Biochemist: The target is a phytanoyl-CoA dioxygenase family protein from a Poribacteria bacterium: MGWIDLRTNPHHQDFPGGWHRDIGNRDPKLEEEMEELKRPMNNLRWYLALVDDDCLQIIPDSQLRNRTERERECLVNSPHDDLPGQKVIALKAGQVVFWCGKTIHRGKMRMDIERLTLAASWRKWEKDEALEEKVDSRFEWRLDESIRDFLPPAMHVYYDRWRTLQKN

The starting minibinder has 74 residues: MEKEIVIEDGGIRIEIRIVKDKETDLLVITIIISSPDGITITIVIILKPDDDDDDDYRTYTSLVVTEVTRKKKR

Predicted starting complex, target first:
């Protein structure tokens, strides 16, 4: 599993969310866009709604093709506009959606509507990530022995073994 | 805060429990997935809030522990 985060409603203003793909260049040329779409996907996105959540919108199947001219114009110049073929992914509490981050999508959130959604991506292992874990101070809290007390007793053996291996 | 969600469909049961620890501000999420075959997947996610508050909403780092067990009918 790559990363896990908790998505909540914004505190200061509605978050209109712009249509985009999770690729590095927000306005690629057609050939560059196709190259990014053809790269092997190394993550899978999923949301688990802890309360009802209808903030995710997608353009189905858009990860398989270049943006249309209408889509490109929108994503570049008016990213909050509606697009033809958009679908709201309405999740009831406890429902999960899996989706590809290269799909054209947006998260549209209102300040006054509660959102509690686990957001995660599954990723293939990469060499640099293994090294990063050993030196990243943001994750050192996991080695504190008191963390063990938050795990069920049945899992203590796994945590204790993992913790011992980190010292080597 | 504490919240529990249970989903049952097709003999598969998913139980989700969410507890926030007030002293540490850690959020602990337990997911238990049970199948009629006797296979149980238990996932515990411990989330630590990032101290950076530049975003309009919180970000987290996590520890994830997964256990897969198989129960015999004896």
């Amino acid at each position: 599993m790559g990363w896990i985060d908790l998505r909540t409603n914004p505190h200061h203003q509605d978050f209109p969310g712009g249509w985009h793909r999770d690729i590095g260049n927000r306005d690629p040329k057609l050939e560059e866009e196709m190259e990014e779409l053809k790269r092997p996907m190394n993550n899978l996105r999923w949301y688990l709604a802890l309360v009802d959540d209808d903030c995710l919108q997608i353009i189905p199947d858009s990860q398989l093709r270049n943006r249309t001219e209408r889509e490109r114009e929108c994503l570049v110049n008016s990213p909050h506009d509606d697009l033809p073929g958009q679908k709201v992914i309405a999740l009831k509490a406890g429902q999960v959606v899996f989706w590809c981050g290269k799909t054209i999508h947006r998260g549209k959130m209102r300040m006054d509507i509660e959102r509690l959604t686990l957001a995660a991506s599954w990723r293939k292992w990469e060499k640099d990530e293994a090294l990063e874990e050993k030196v990243d101070s943001r994750f050192e809290w996991r080695l504190d022995e008191s963390i063990r007390d938050f795990l069920p007793p049945a899992m203590h053996v796994y945590y204790d073994r993992w913790r011992t291996l980190q010292k080597n | 805060m504490e919240k529990e969600i249970v989903i049952e469909d097709g003999g598969i049961r998913i139980e989700i429990r969410i507890v926030k620890d007030k002293e540490t501000d850690l959020l602990v999420i337990t997911i238990i997935i049970s199948s009629p075959d006797g296979i149980t997947i238990t996932i515990v996610i411990i989330l630590k809030p990032d101290d950076d508050d530049d975003d309009d909403y919180r970000t987290y780092t996590s520890l994830v522990v997964t256990e897969v067990t198989r129960k015999k009918k004896r």

Where do they meet?

Structural biologist: Every structure and outcome here is computed, and none is measured. The binder's strands cover two largely hydrophobic areas of the target: a strand region including I4, L6, L50 and L118, and a mostly helical one including W141, F150, L151 and M155. A binder loop also reaches target P10 and H12. Each design mutates the best binder so far, the incumbent, and is compared with it.

Biochemist: What does I46G/L47V/L63N/V65A do?

Structural biologist: Binder I46, L63 and V65 cover the helical area around target W141, L151 and Y158, while L47 grazes target I4 and L118. Predicted affinity is lower, and no reliable pose emerges. Removing so much hydrophobic surface probably undermines the packing.

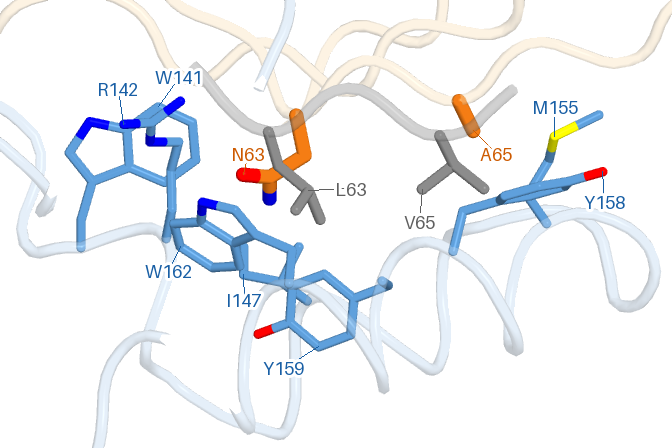
L63N/V65A near target W141, R142, M155 and Y158, with old side chains gray, new ones orange and target residues blue. These views use one predicted model apiece and draw its polar contacts as dashes; a bond that most other predictions lack is treated as absent in the text.

Biochemist: And K3M/I29N?

Structural biologist: K3 brushes target L50 and V51, and I29 rests on target L118. The pair is predicted to be harmful, leaving the binder's placement uncertain. Polar asparagine may be a poor partner for that leucine.

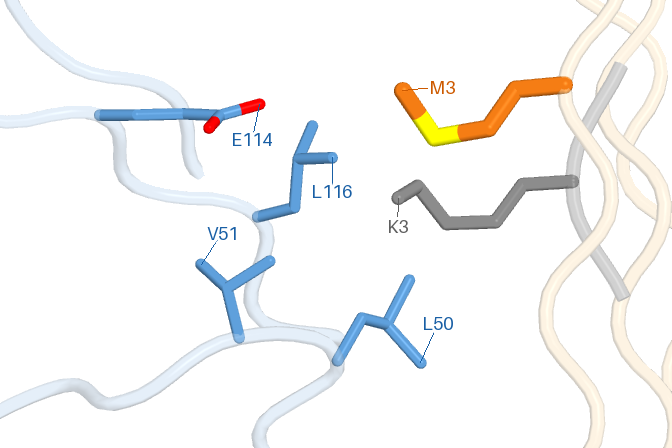
K3M beside target L50, V51, E114 and L116.

Biochemist: What about V44L/K48A?

Structural biologist: V44 nestles against target L151, P152 and M155, and K48 lies on target W141. Predicted affinity drops, with no dependable pose. Leucine could crowd its site, or alanine could be too short to reach the tryptophan.

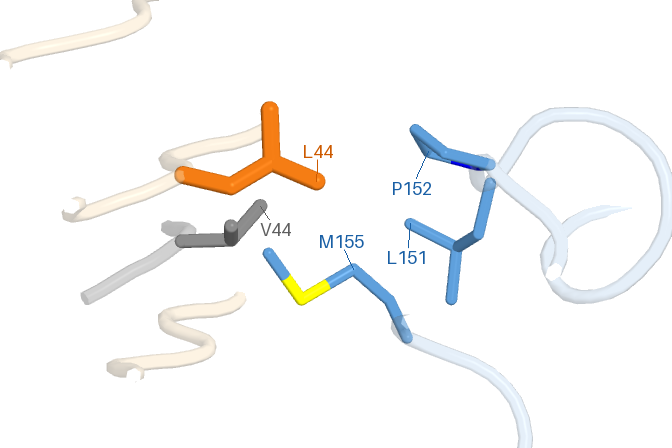
V44L against target L151, P152 and M155.

Biochemist: How does L27I/L47F fare?

Structural biologist: Both leucines make only glancing contact, L27 with target L6 and L47 with target I4 and L118. Predicted affinity is higher, making this the incumbent. I27 now packs against target L6, and F47 against target D5, L6 and L118. Elsewhere, binder R58 hydrogen-bonds to target H11. The two mutations seem to fill a loosely packed patch, though their shares can't be separated.

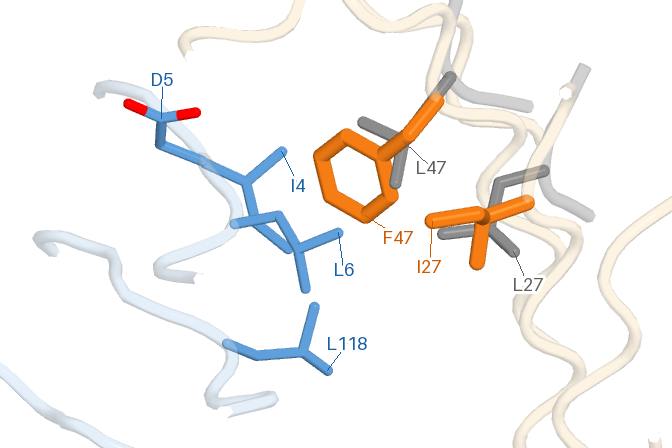
L27I/L47F with target I4, D5, L6 and L118.

Biochemist: What happens with I16V/T24I/L26T/L63Y?

Structural biologist: I16 contacts target L50. L26 leans on target F150, which T24 skims, and L63 sits among target W141, R142, Y159 and W162. Predicted affinity is far lower, and the binder can't be placed reliably. Tyrosine may overfill its pocket, while the smaller residues at 16 and 26 may lose packing.

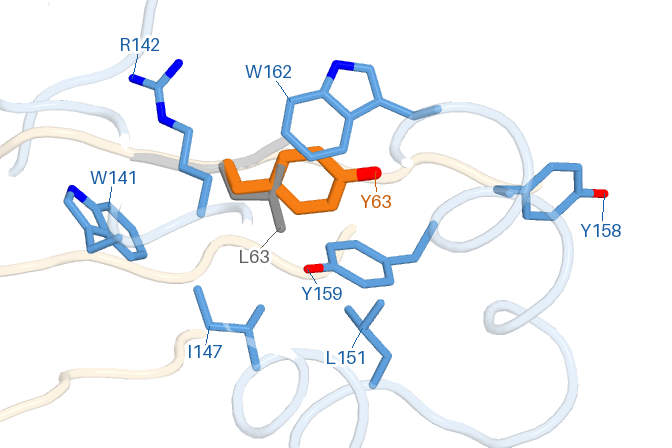
L63Y among target W141, R142, Y159 and W162.

Biochemist: And T61V/L63F?

Structural biologist: T61 hydrogen-bonds to target W141 and the backbone of target R138, and L63 occupies that same pocket. This is predicted to be very harmful, again without a trustworthy pose. Valine lacks threonine's hydrogen-bonding hydroxyl, and phenylalanine may be too bulky. Either could be responsible.

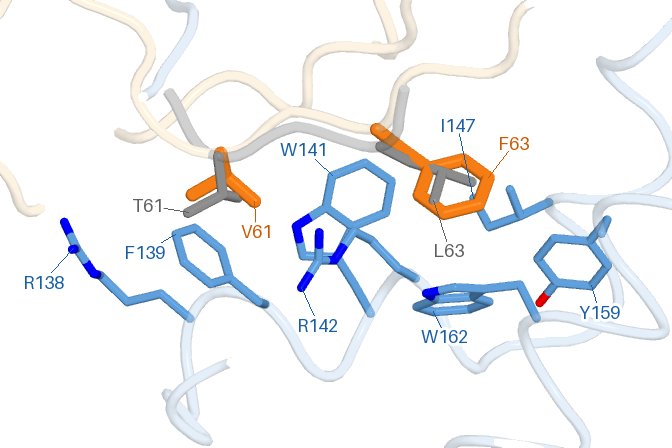
T61V/L63F near target R138, F139, W141 and Y159.

Biochemist: What comes of I7V/I18V?

Structural biologist: I7 touches target G94, and I18 target L50. The pair is predicted to be helpful and is carried forward. V7 has no lasting contact, V18 meets target L116, and binder Y60 gains a backbone hydrogen bond to target D5. Trimming these side chains may let the sheet settle differently.

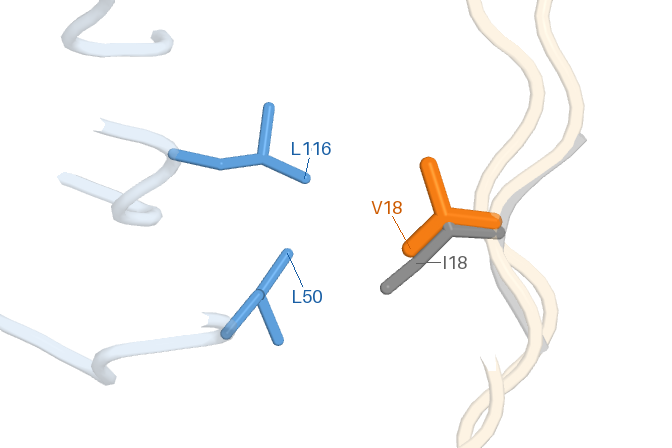
I18V with target L50 and L116.

Biochemist: How about D55P/T66I?

Structural biologist: D55 is a loop residue with no steady partner, and T66 grazes target M155. Predicted affinity rises, so this becomes the incumbent. P55 only brushes target Q13, I66 still only grazes the methionine, and binder L63 loses target W162. The contacts don't explain the gain, though proline might stiffen the loop.

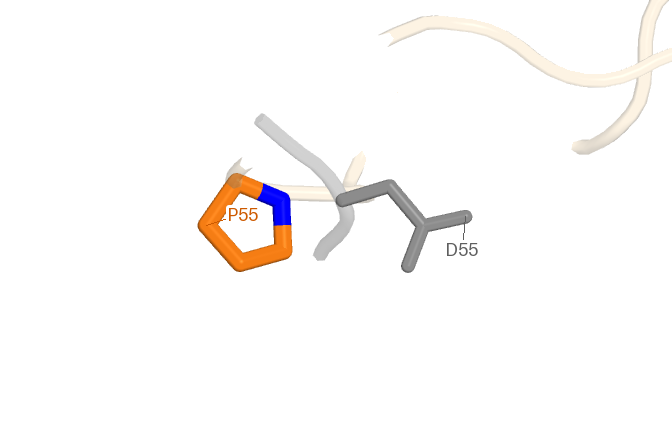
D55P, with no target residue near enough to be drawn.

Biochemist: What does F47V/Y57F do?

Structural biologist: F47 covers target I4, D5, L6 and L118, while Y57 lies against target R7, F15 and M109. Predicted affinity falls sharply. V47 keeps only target L6, F57 contacts target P10 and F15, and binder D50 loses its salt bridge to target R138. Valine probably leaves the ring's space unfilled, and losing the tyrosine hydroxyl may add to the cost.

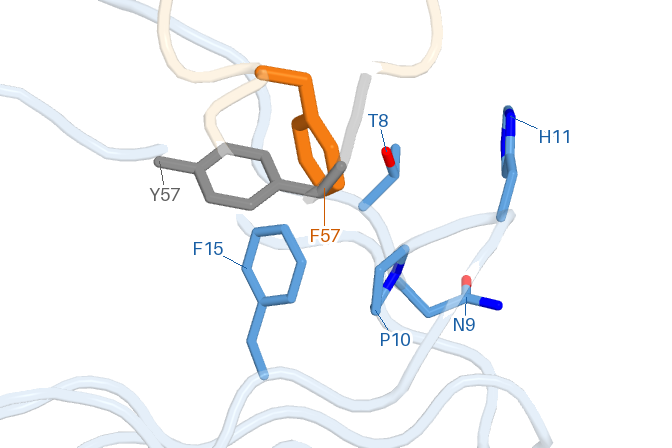
Y57F near target P10, H11 and F15, with the old binder laid onto the new pose.

Biochemist: And I43Y/K48E?

Structural biologist: I43 has no consistent contact, and K48 rests on target W141. This design is predicted to be very harmful, and no convincing pose results. Reversing the charge at 48 may be costly, or the tyrosine may disturb the binder's own packing.

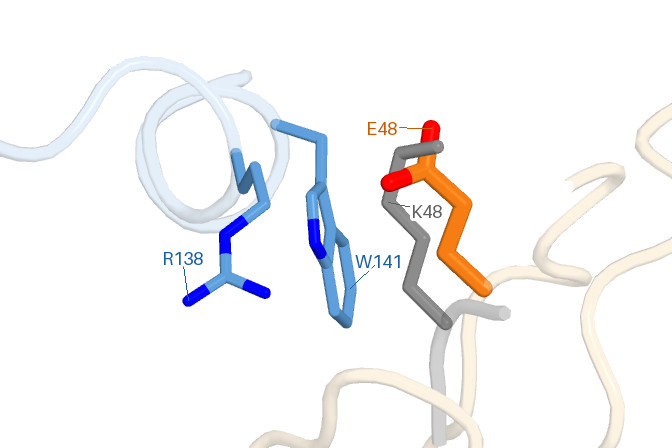
K48E beside target R138 and W141.

Biochemist: What about F47I/S62E?

Structural biologist: F47 fills the patch around target L6, and S62 lightly touches target I4, F139, W141 and R142. Predicted affinity is much lower. E62 makes a backbone hydrogen bond to target R142, but I47 scarcely reaches target L6, and binder K3 loses its salt bridge to target E114. This again suggests that position 47 benefits from a broad ring.

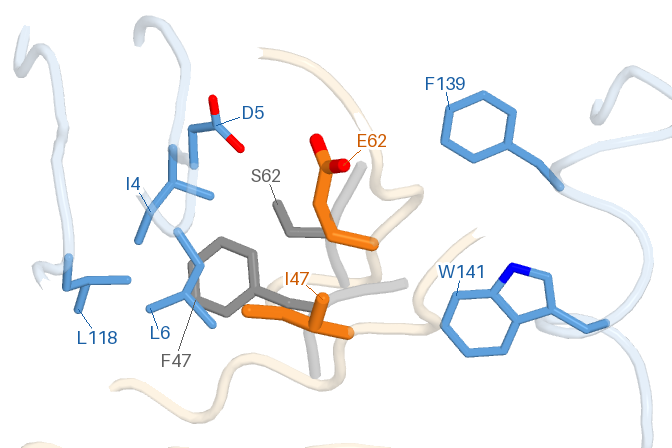
F47I/S62E with target I4, L6, L118, F139 and W141.

Biochemist: How does K3D/T42S do?

Structural biologist: Besides that salt bridge, K3 packs against target V51 and L116, and T42 meets target M155. The mutations are predicted to be harmful. D3 puts a negative charge near target E114, and S42 hardly reaches the methionine. Repulsion and thinner packing are both plausible causes.

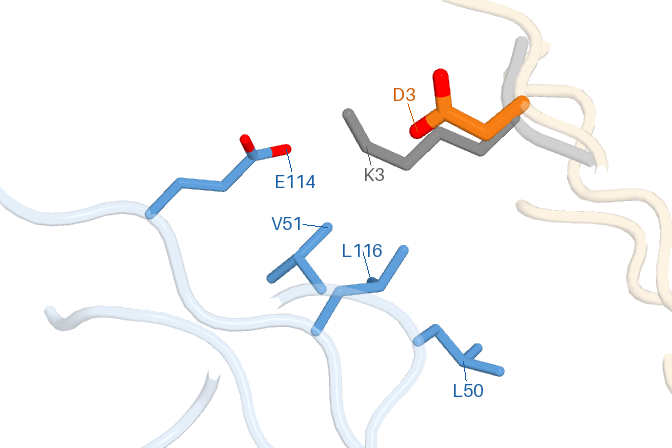
K3D near target V51, E114 and L116.

Biochemist: And V28F/D56R?

Structural biologist: V28 sits on target F150, and D56 on target F15. Predicted affinity is far lower. Both contacts persist, and R56 adds target M109, but binder V18, D21 and I46 lose target L116, F150 and L151, respectively. The larger side chains may push other parts of the sheet away.

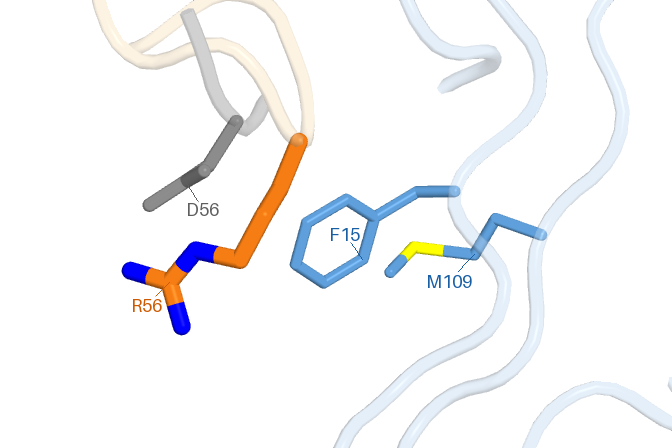
D56R with target F15 and M109.

Biochemist: What happens with L26M/K48N?

Structural biologist: L26 contacts target F150, and K48 target W141. The change is predicted to be strongly harmful. M26 spreads across target W141, I147 and F150, and N48 still meets the tryptophan. However, binder D52 loses its hydrogen bond to target H11, and Y57 parts from target R7 and M109. The local contacts don't explain the drop, but those loop losses might.

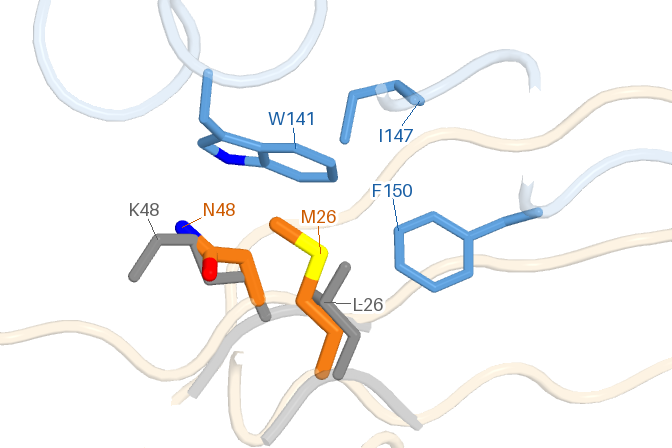
L26M/K48N beside target W141, I147 and F150.

Biochemist: What of K3Q/K48E?

Structural biologist: K3 pairs with target E114, while K48 lies along target W141. Predicted affinity declines steeply. Q3 makes only faint contacts, with no salt bridge. E48 hydrogen-bonds to the tryptophan, but binder T61 stops packing against it. Positive charge may matter at either position or both.

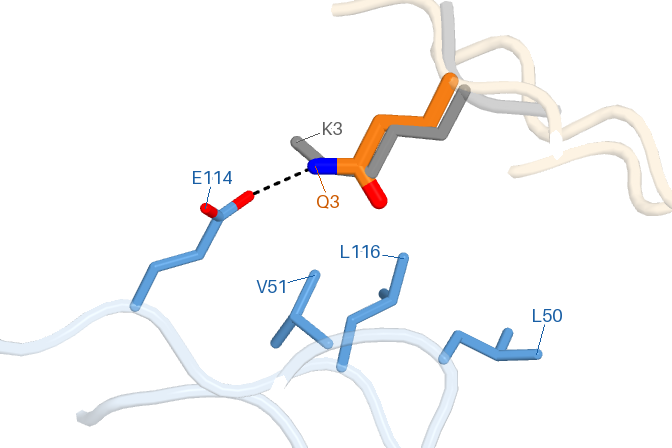
K3Q near target L50, V51, E114 and L116.

Biochemist: And I16Y/K48R?

Structural biologist: I16 rests against target L50, and K48 against target W141. Here predicted affinity is lower. Y16 hydrogen-bonds to the backbones of target L50 and G94, and R48 keeps the tryptophan contact, but binder I5 loses target L50. Tyrosine may displace its neighbor, or arginine may fit less well than lysine despite sharing its charge.

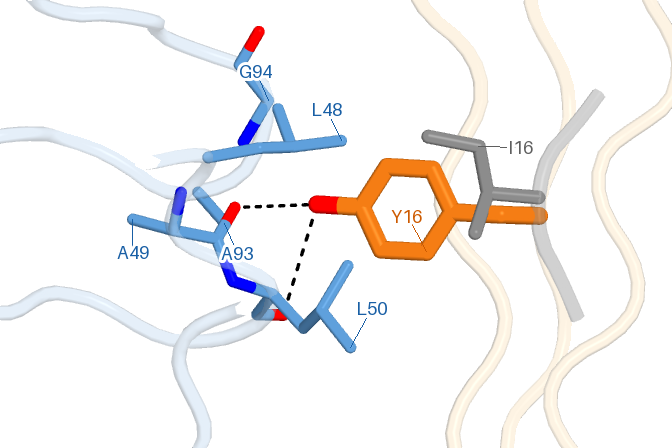
I16Y among target L48, L50, A93 and G94.

Biochemist: What does I12V/I41V/D53S/S62A do?

Structural biologist: Only S62 has any steady contact, skimming target I4, F139, W141 and R142. The set is predicted to be helpful and joins the incumbent. A62 skims the same residues, and the other three remain unengaged. Elsewhere, binder I29 gains target L50, and P55 forms a backbone hydrogen bond with target H11 as D52 loses its bond there. Any benefit appears indirect.

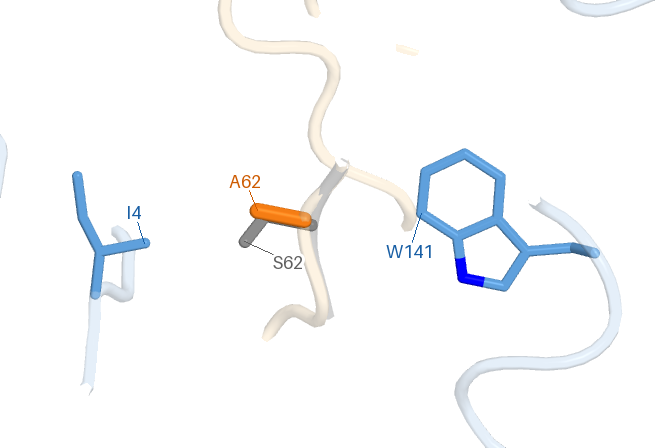
S62A with target I4 and W141.

Biochemist: How about I5V/A62G/I66P/K71R?

Structural biologist: I5 covers target L50, A93 and G94. A62 has those light contacts, I66 grazes target M155, and K71 has no regular partner. Predicted affinity is much lower. V5 retains only target L50, G62 makes a backbone hydrogen bond with target I4, and P66 brushes target Y158. Glycine and proline often destabilize strands, which could compound the lost packing.

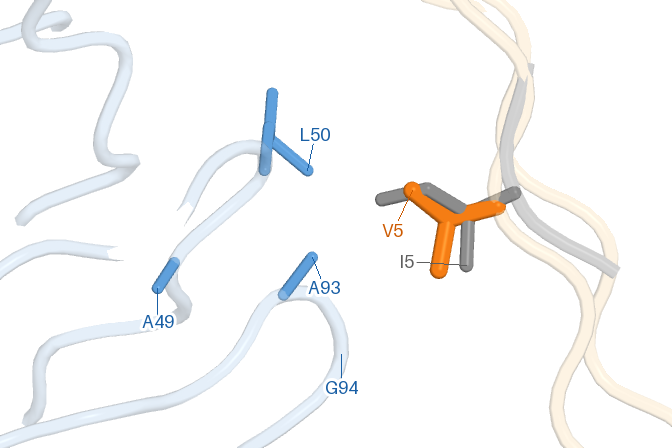
I5V beside target A49, L50, A93 and G94.

Biochemist: Which design is best overall?

Structural biologist: The one carrying I7V/I12V/I18V/L27I/I41V/L47F/D53S/D55P/S62A/T66I, with a confidently modelled interface and far higher predicted affinity than the start.

Its sequence is: MEKEIVVEDGGVRIEIRVVKDKETDLIVITIIISSPDGITVTIVIIFKPDDDSDPDYRTYTALVVIEVTRKKKR

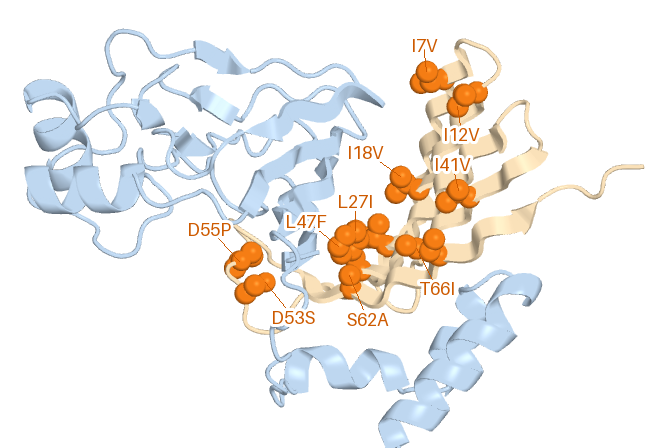
The final complex, with the target pale blue, the binder pale orange and side chains that differ from the start as orange spheres.

Biochemist: So what does this target want from a binder?

Structural biologist: The predictions favor a closely fitted hydrophobic sheet. On the target's strands, that means an aromatic ring at binder 47 and isoleucine at 27 against target L6, with isoleucines at binder 5, 16 and 29 around target L50. On the helical area, they favor moderately sized aliphatic residues: binder L26, V28, V44, I46, L63 and V65.

Polar contacts complete the modelled interface. Binder K3 and D50 pair with target E114 and R138, respectively. Binder T61 hydrogen-bonds to target W141, with K48 alongside, and the loop bearing P55 and Y57 holds target H11, R7 and F15.

The predictions argue against losing the charge at binder 3, shrinking 47, replacing K48, putting rings at 28 or 63, or adding glycine and proline to strands. Since the mutations always come in groups, each preference is an inference, and a new contact is best judged alongside whatever the rest of the interface loses.